A phenylalanine on a helix of the target, a bacterial response regulatory domain-containing protein, lay at the centre of the site occupied by the starting nanobody. The changes in binding described here, like the structures, came from a computational model and were never observed experimentally.

Target sequence: MYRILIVDDNFENRQLLAEILREIAECDFAANGLEAVNAYNLSIKKNPYNLILLDIEMPGINGLEILKKIRESEKTAGIRLGEGVPIIIVTAYEKRFLEAFNYGCDDYVLKPIDPDILVKKIEQKMRI

Starting nanobody: QVQLQESGGGLVQAGGSLRLSCAASGITISNLLLAWYRQTPGKQRERIAIINKFGAAKYVDSVKGRFTISRDDAKNTMYLQMNSLIPEDTAVYYCNLVYVRDGEDTEFWGRGTQVTVSS

Predicted structure:
């Protein structure tokens, strides 16, 4: 079972994603940037996440800043670029992925979520 | 003023190779997302490859394994190596600097270079 952090401020969205992934992952949740960065930092000391799902379009929350902070934490911890935790952006627009890709995300899934596409992309990132 | 100049296009036999270059002036590419697009007549322009400022690249399925995008920030230039070309690759190829921030974007486009793959 993979460990996945789901970052989304909407309870129903987090529940949907967790249900889609129930057969492949144990999911933790973060509703904002503080929770996400704290969960990530705690995980690298004990039981690292295998992947982060990050909703970039949380109202009032800069999801791109969450991505940047996680990548900065990895750099400070001596993790080389490209060797950090896989981060898949959940977004309504491909243009949001382009911006996030330039700041270090690994892939994206478009809303509305297609469960088969989501699972396939997660499994691709879990392969070496 | 920002200018993008593509080069390296032309006529090539199926199975052949071409290397496209895109030289930028008026802007430094080193922190930008770079892309190649292509367009056939009557169709929408398609993004076929992107490369981020760290050198990580993604491709559409139709070119994956055959095309390689790269960047040389010291020369302010990006490239597209195109191998195992097929007639379906015939198109005008455009380089693009992709800069998207919080719903505002600034893009720069080259004039395009024709690639024609003959059977």
């Amino acid at each position: 079972m993979y460990r996945i952090l789901i970052v989304d401020d909407n309870f129903e969205n987090r529940q949907l994603l967790a249900e889609i992934l129930r057969e492949i992952a144990e999911c933790d949740f973060a509703a904002n940037g503080l929770e996400a960065v704290n969960a990530y930092n705690l995980s690298i000391k004990k039981n690292p996440y295998n992947l982060i799902l990050l909703d970039i379009e949380m109202p009032g929350i800069n999801g791109l800043e969450i991505l940047k902070k996680i990548r900065e934490s990895e750099k400070t911890a001596g993790i080389r670029l490209g060797e950090g935790v896989p981060i898949i952006i959940v977004t309504a627009y491909e243009k949001r992925f382009l911006e996030a890709f330039n700041y270090g995300c690994d892939d994206y899934v478009l809303k509305p979520i297609d469960p088969d596409i989501l699972v396939k992309k997660i499994e691709q990132k879990m392969r070496i | 003023q920002v200018q993008l100049q593509e080069s390296g296009g032309g006529l090539v036999q199926a199975g052949g190779s071409l290397r496209l270059s895109c030289a930028a002036s008026g802007i430094t590419i080193s922190n930008l997302l770079l892309a190649w697009y292509r367009q056939t007549p009557g169709k929408q322009r398609e993004r076929i490859a992107i490369i981020n400022k760290f050198g990580a690249a993604k491709y559409v399925d139709s070119v994956k394994g055959r095309f390689t995008i790269s960047r040389d920030d010291a020369k302010n230039t990006m490239y597209l190596q195109m191998n195992s070309l097929i007639p379906e690759d015939t198109a005008v190829y455009y380089c693009n600097l992709v800069y998207v921030r919080d719903g505002e974007d600034t893009e720069f486009w080259g004039r395009g270079t024709q690639v024609t793959v003959s059977s």

Residues were numbered sequentially along each chain, not by an antibody scheme. At the outset, the nanobody's CDR1 and CDR2 covered target Phe101 and its helical neighbours Phe97, Leu98 and Asn102, while CDR2 also reached the loop residues Leu81 and Gly104. All swaps were in the nanobody, and each mutant was made from and compared with the working design, the best one up to that point.

The first mutant, Leu32Ile, altered a CDR1 residue that only grazed target Asn102. It was predicted to be beneficial and became the working design. Isoleucine made the same marginal contact, so the contacts did not explain the gain.

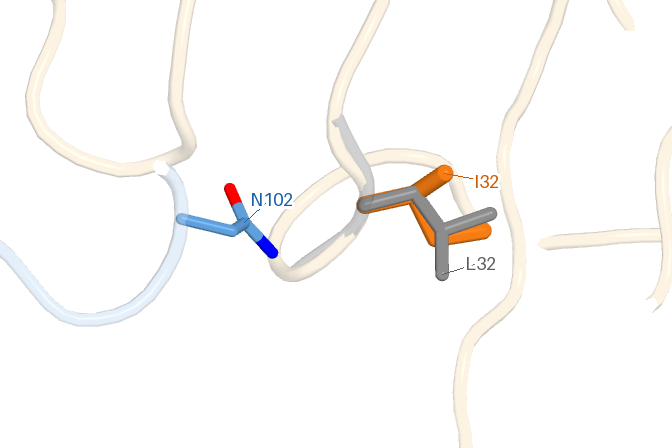
Leu32Ile beside target Asn102, with the old side chain in gray, the new one in orange and target residues in blue. These views use one predicted model apiece and draw its polar contacts as dashes; the text goes by what most predictions agree on, which may be fewer bonds.

Phe54Trp and Gly55His were made together in CDR2, where Phe54 lay against target Leu81 and Tyr103 and Gly55 had no lasting partner. Computed binding went down. Trp54 extended to target Asn102 and Gly104, but His55 found no partner and binder Ile50 lost target Leu98, suggesting that the added bulk fitted poorly in this pose.

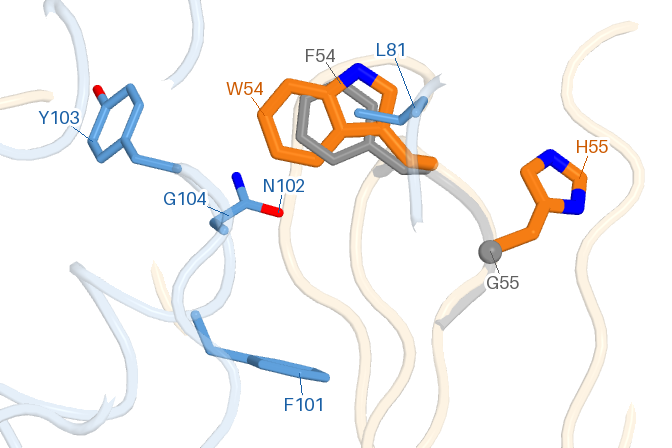
Phe54Trp and Gly55His with target Leu81, Asn102, Tyr103 and Gly104.

The next mutant combined Asn52Thr, Lys53Gly and Ala57Ser. Asn52 had hydrogen-bonded to the backbone of target Phe101, Lys53 had a backbone hydrogen bond to target Asn102, and Ala57 had brushed Phe101. The mutant ranked far lower and could not be placed reliably on the target. Loss of the Asn52 bond or a floppier loop may have contributed.

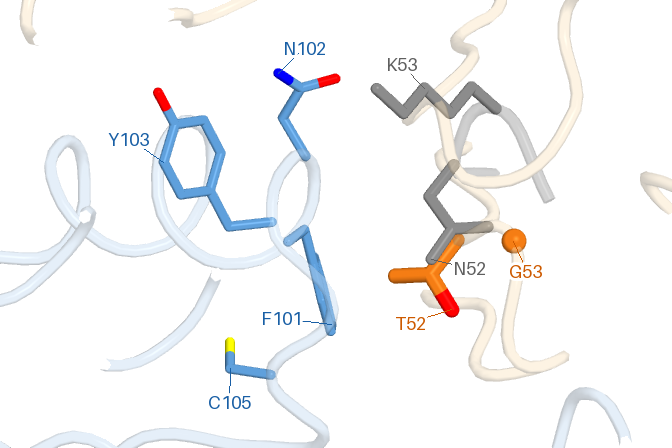
Asn52Thr and Lys53Gly with target Phe101, Asn102 and Tyr103.

Lys53Arg, Phe54Tyr and Val98Ile changed the same lysine, the aromatic ring beside target Leu81 and Tyr103, and a CDR3 valine without a steady contact. The set was predicted to be neutral. Arg53 added a hydrogen bond to target Tyr103 and Tyr54 reached target Gly104, but binder Ile50 and Ala56 lost nonpolar contacts, perhaps cancelling the gains.

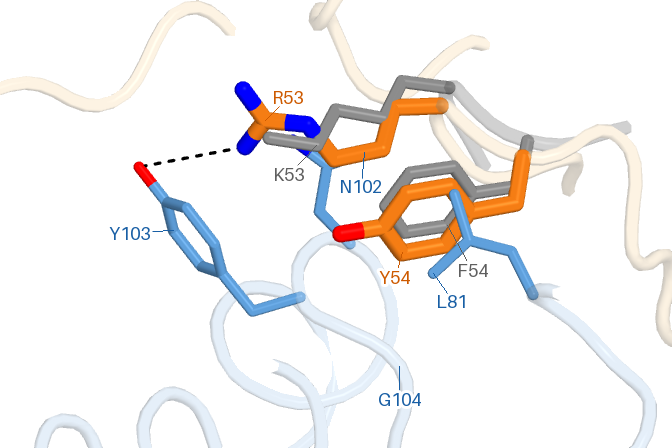
Phe54Tyr and Lys53Arg with target Leu81, Asn102, Tyr103 and Gly104.

Phe54Trp and Gly55His were then joined by Ala56Arg, which replaced a small residue resting on target Phe101. This mutant was superior by the score, and all three swaps were carried forward. The nanobody settled into a new pose, in which Arg56 formed a salt bridge with target Asp106 and hydrogen bonds to the backbone of Gly82 and Gly84, despite the nearby positive charge of Arg71. Trp54 lay against target Arg71 and Gly104 and made a main-chain hydrogen bond with Gly82, while His55 covered Leu81. In the framework, Asp61 and Lys64 engaged target Lys120 and Gln124, and Arg47 gave up its salt bridge to target Glu94. Because the other two swaps had been deleterious without it, Arg56 made the difference, probably by anchoring the new pose.

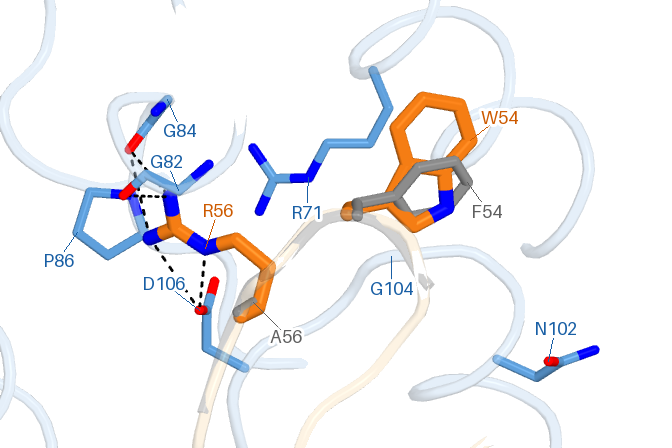
Ala56Arg and Phe54Trp, with the old binder laid onto the new pose, near target Arg71, Gly82, Gly84, Gly104 and Asp106.

Ala57Val and Lys58Arg replaced an alanine that skimmed target Phe101 and Lys125 and a lysine that touched target Phe97 and paired with Asp107. Computed binding was essentially unchanged. Arg58 preserved the salt bridge but approached the like charge of target Lys121, and Val57 remained peripheral, so little appeared to have been added.

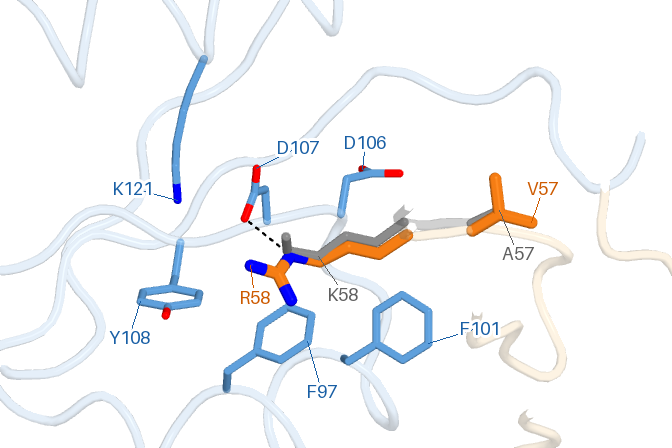
Lys58Arg and Ala57Val with target Phe97, Phe101, Asp107 and Lys121.

Arg56Lys altered only the residue linking target Gly82, Gly84 and Asp106. The mutant was expected to be a much weaker binder. Lysine kept the Gly82 bond but lost Gly84 and the salt bridge, and the nanobody moved, pulling Trp54 and His55 from their partners. Charge alone seemed insufficient, probably because arginine's broad guanidinium group can serve several acceptors at once.

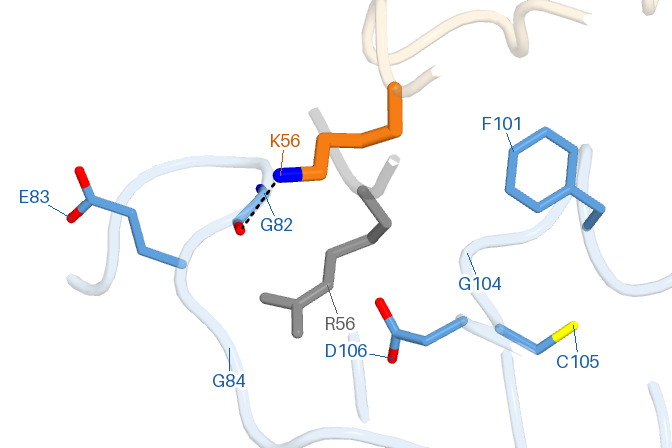
Arg56Lys with target Gly82, Gly84 and Asp106.

His55Ser and Val100Asn replaced residues in contact with target Leu81 and Asn102, respectively. The pair was predicted to be strongly deleterious. Ser55 still met Leu81, but Asn100 had no stable partner, and binder Leu33 lost Asn102. Reduced coverage of the target was a plausible cause, though the swaps were not tested separately.

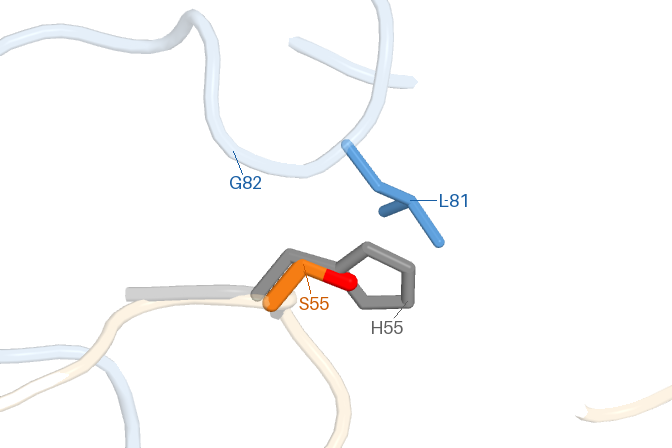
His55Ser with target Leu81 and Gly82.

Ile50Leu and Asn52Pro changed two residues lying on target Phe101, the asparagine also bonding to its backbone. Computed binding went down sharply. Both replacements still touched Phe101, but the hydrogen bond, which proline cannot donate, was gone. The nanobody was displaced and lost its Trp54 bond to target Gly82, suggesting that this pair had helped position CDR2.

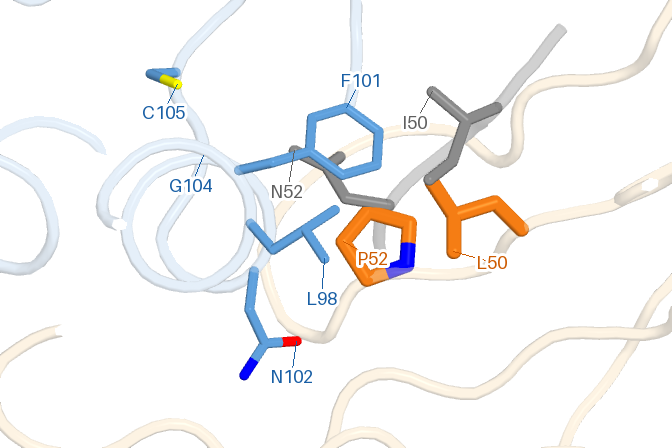
Asn52Pro and Ile50Leu with target Leu98, Phe101 and Asn102.

Trp54Thr removed the ring lying against target Arg71 and Gly104. It was far inferior by the score. Threonine reached only target Leu81, the pose changed, and binder Arg56 lost its bonds to Gly82 and Gly84. The large ring probably braced the arrangement on which Arg56 depended.

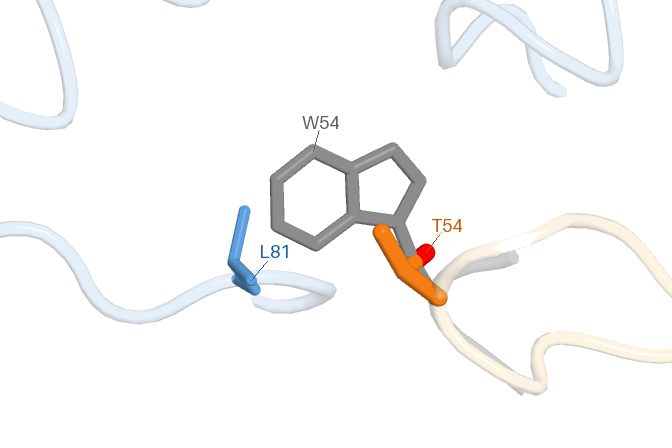
Trp54Thr near target Leu81, with the old binder laid onto the new pose.

Leu33Ile and Ile51Phe concerned a CDR1 residue spanning target Leu98, Phe101 and Asn102 and a CDR2 residue at the fringe of Phe101. The mutant ranked level with the working design. Both positions kept their contacts, consistent with a conservative change at 33 and little direct role for 51.

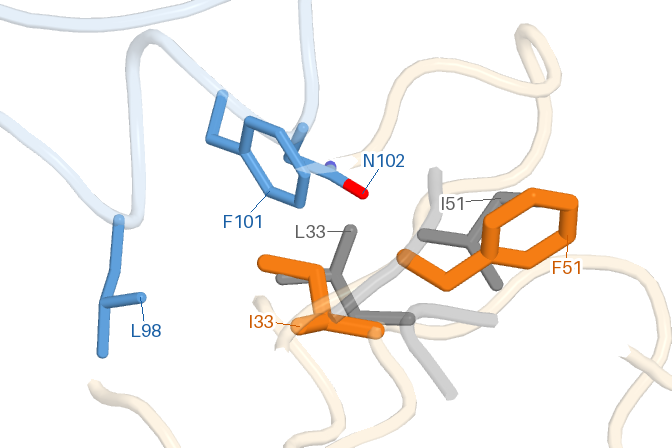
Leu33Ile and Ile51Phe with target Leu98, Phe101 and Asn102.

Leu33Phe and His55Phe placed phenyl rings at that same CDR1 position and at the residue covering target Leu81. A weaker binder was expected from this pair. Phe55 retained Leu81, whereas Phe33 lost target Asn102, possibly because a rigid ring fitted the helix less well.

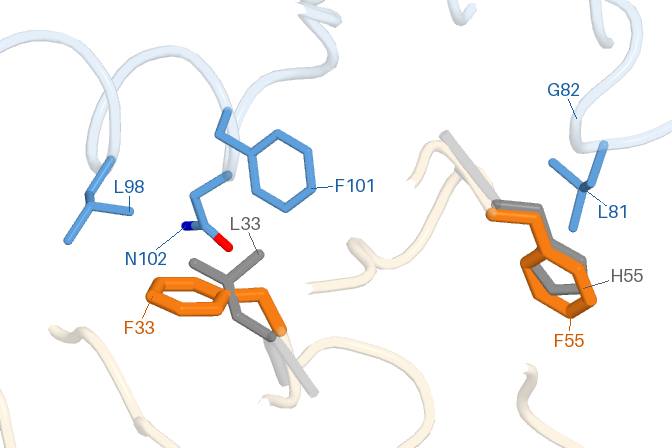
Leu33Phe and His55Phe with target Leu81, Leu98, Phe101 and Asn102.

In the mutant carrying Lys53Met and Val100Tyr, the old lysine had lightly touched target Leu81 and Asn102, and the valine had rested on Asn102. The predicted effect was neutral. Met53 engaged Asn102 and Tyr100 reached target Leu98 and Glu99, but binder Trp54 lost Gly104 and Asp61 lost Lys120, an apparently even trade.

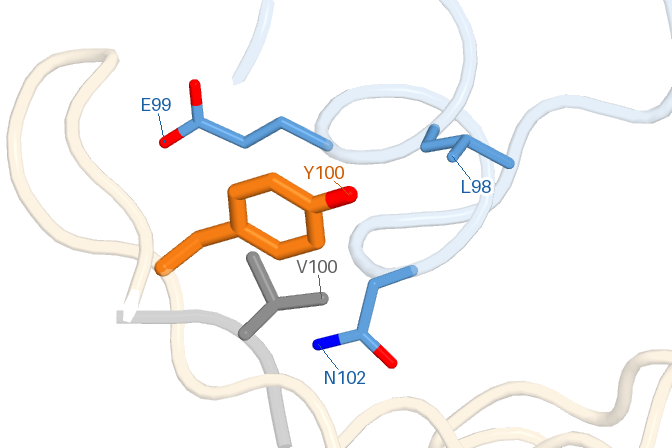
Val100Tyr with target Leu98, Glu99 and Asn102.

Lys53Arg, Trp54Leu and Asp105Glu changed that lysine, the ring against target Arg71 and Gly104, and a CDR3 aspartate just within reach of target Leu98. The mutant ranked much lower. Leu54 kept Arg71 and the Gly82 bond but exchanged Gly104 for Leu81, and binder Val100 left Asn102. Loss of the broad indole surface was a likely, though not isolated, cause.

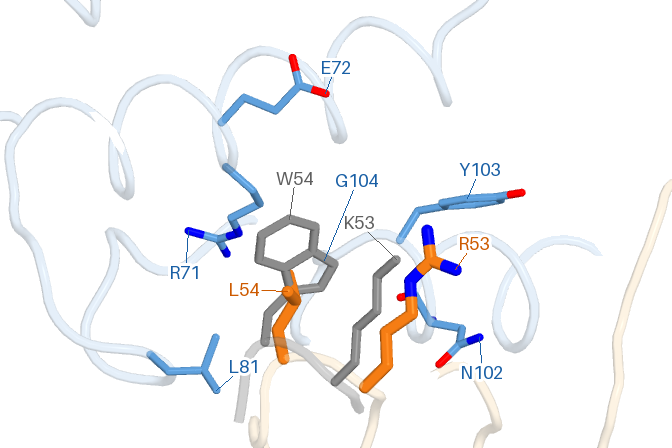
Trp54Leu and Lys53Arg with target Arg71, Leu81, Asn102 and Gly104.

Asn31Tyr and Ile51Gly replaced residues with only glancing contacts, to target Asn102 and Phe101. Computed binding fell steeply, and the model gave no dependable complex. Those slight contacts did not account for this, although a glycine at 51 may have removed internal support for CDR2.

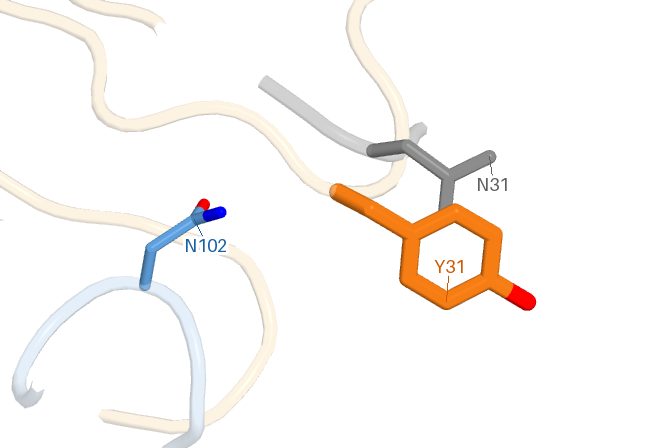
Asn31Tyr beside target Asn102.

Asp105Tyr enlarged the CDR3 residue at the edge of target Leu98. It was predicted to be neutral. Tyrosine made fuller contact with Leu98, but extra surface at this rim seemed to be worth little.

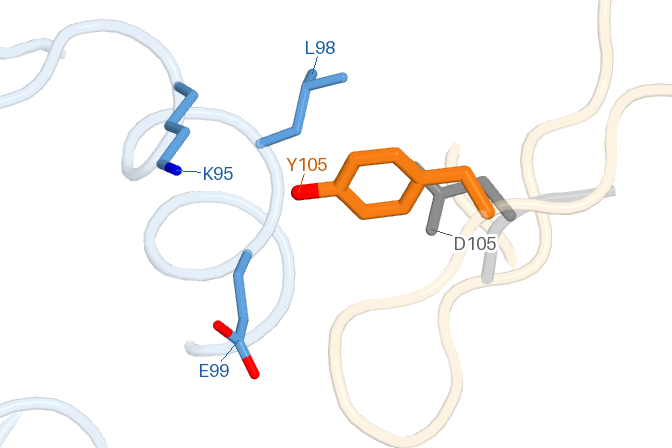
Asp105Tyr with target Lys95, Leu98 and Glu99.

Leu33Tyr, Ile50Val and Trp54Asp changed two aliphatic residues on target Phe101 and the ring beside Arg71. The combination was markedly inferior by the score. Tyr33 lost Phe101, Asp54 touched only target Leu81, and the nanobody shifted, breaking the Arg56 bonds to Gly82 and Gly84. The resemblance to Trp54Thr pointed to the missing tryptophan, though the other swaps may have contributed.

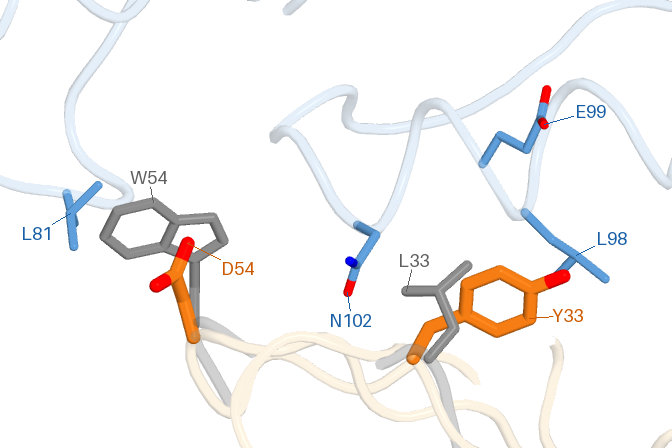
Trp54Asp and Leu33Tyr, with the old binder laid onto the new pose, near target Leu81, Leu98 and Asn102.

Leu33Val and Ala57Tyr shortened the residue spanning target Leu98, Phe101 and Asn102 and enlarged the one skimming Phe101 and Lys125. Computed binding went up, and both swaps were kept. Val33 released Leu98 but held the other two, and Tyr57 gained a backbone hydrogen bond to target Lys125. Either that bond or an easier fit against the helix could have been responsible.

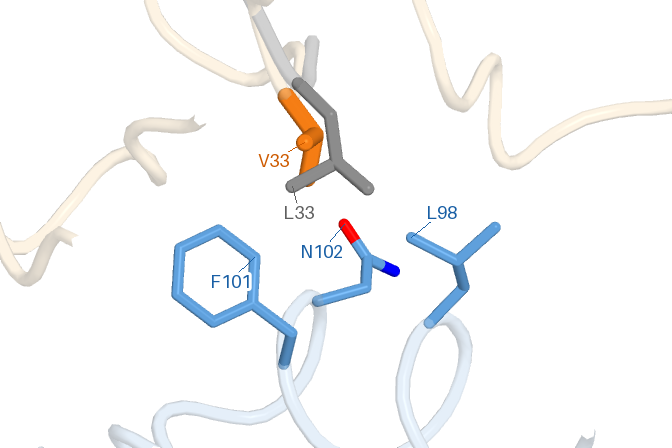
Leu33Val with target Leu98, Phe101 and Asn102.

That mutant was the best overall and ranked far higher than the starting nanobody, carrying Leu32Ile, Leu33Val, Phe54Trp, Gly55His, Ala56Arg and Ala57Tyr.

Final nanobody: QVQLQESGGGLVQAGGSLRLSCAASGITISNIVLAWYRQTPGKQRERIAIINKWHRYKYVDSVKGRFTISRDDAKNTMYLQMNSLIPEDTAVYYCNLVYVRDGEDTEFWGRGTQVTVSS

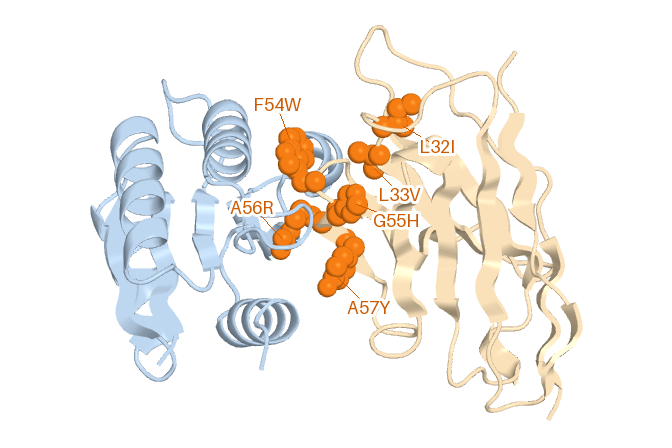
The final complex, with the target in pale blue, the binder in pale orange and side chains that differ from the start as orange spheres.

Taken together, the predictions favored a binder that gripped both the target's Phe101 helix and its Gly82 loop, mainly through CDR2. The clearest preferences were for arginine at binder position 56, bonding to target Gly82, Gly84 and Asp106, and tryptophan at 54, against target Arg71 and Gly104. On Phe101, the favored arrangement had compact aliphatic residues at 33 and 50 and a hydrogen-bonding asparagine at 52. Binder His55 on target Leu81, Tyr57 at Lys125 and a basic residue at 58 near Phe97 and Asp107 completed the interface, with framework support from Asp61 and Lys64. The predictions argued against lysine at 56 and smaller residues at 54. On the weaker evidence of combined swaps, they also disfavored aromatic rings at 33, replacement of Asn52, and glycine at 51 or 53.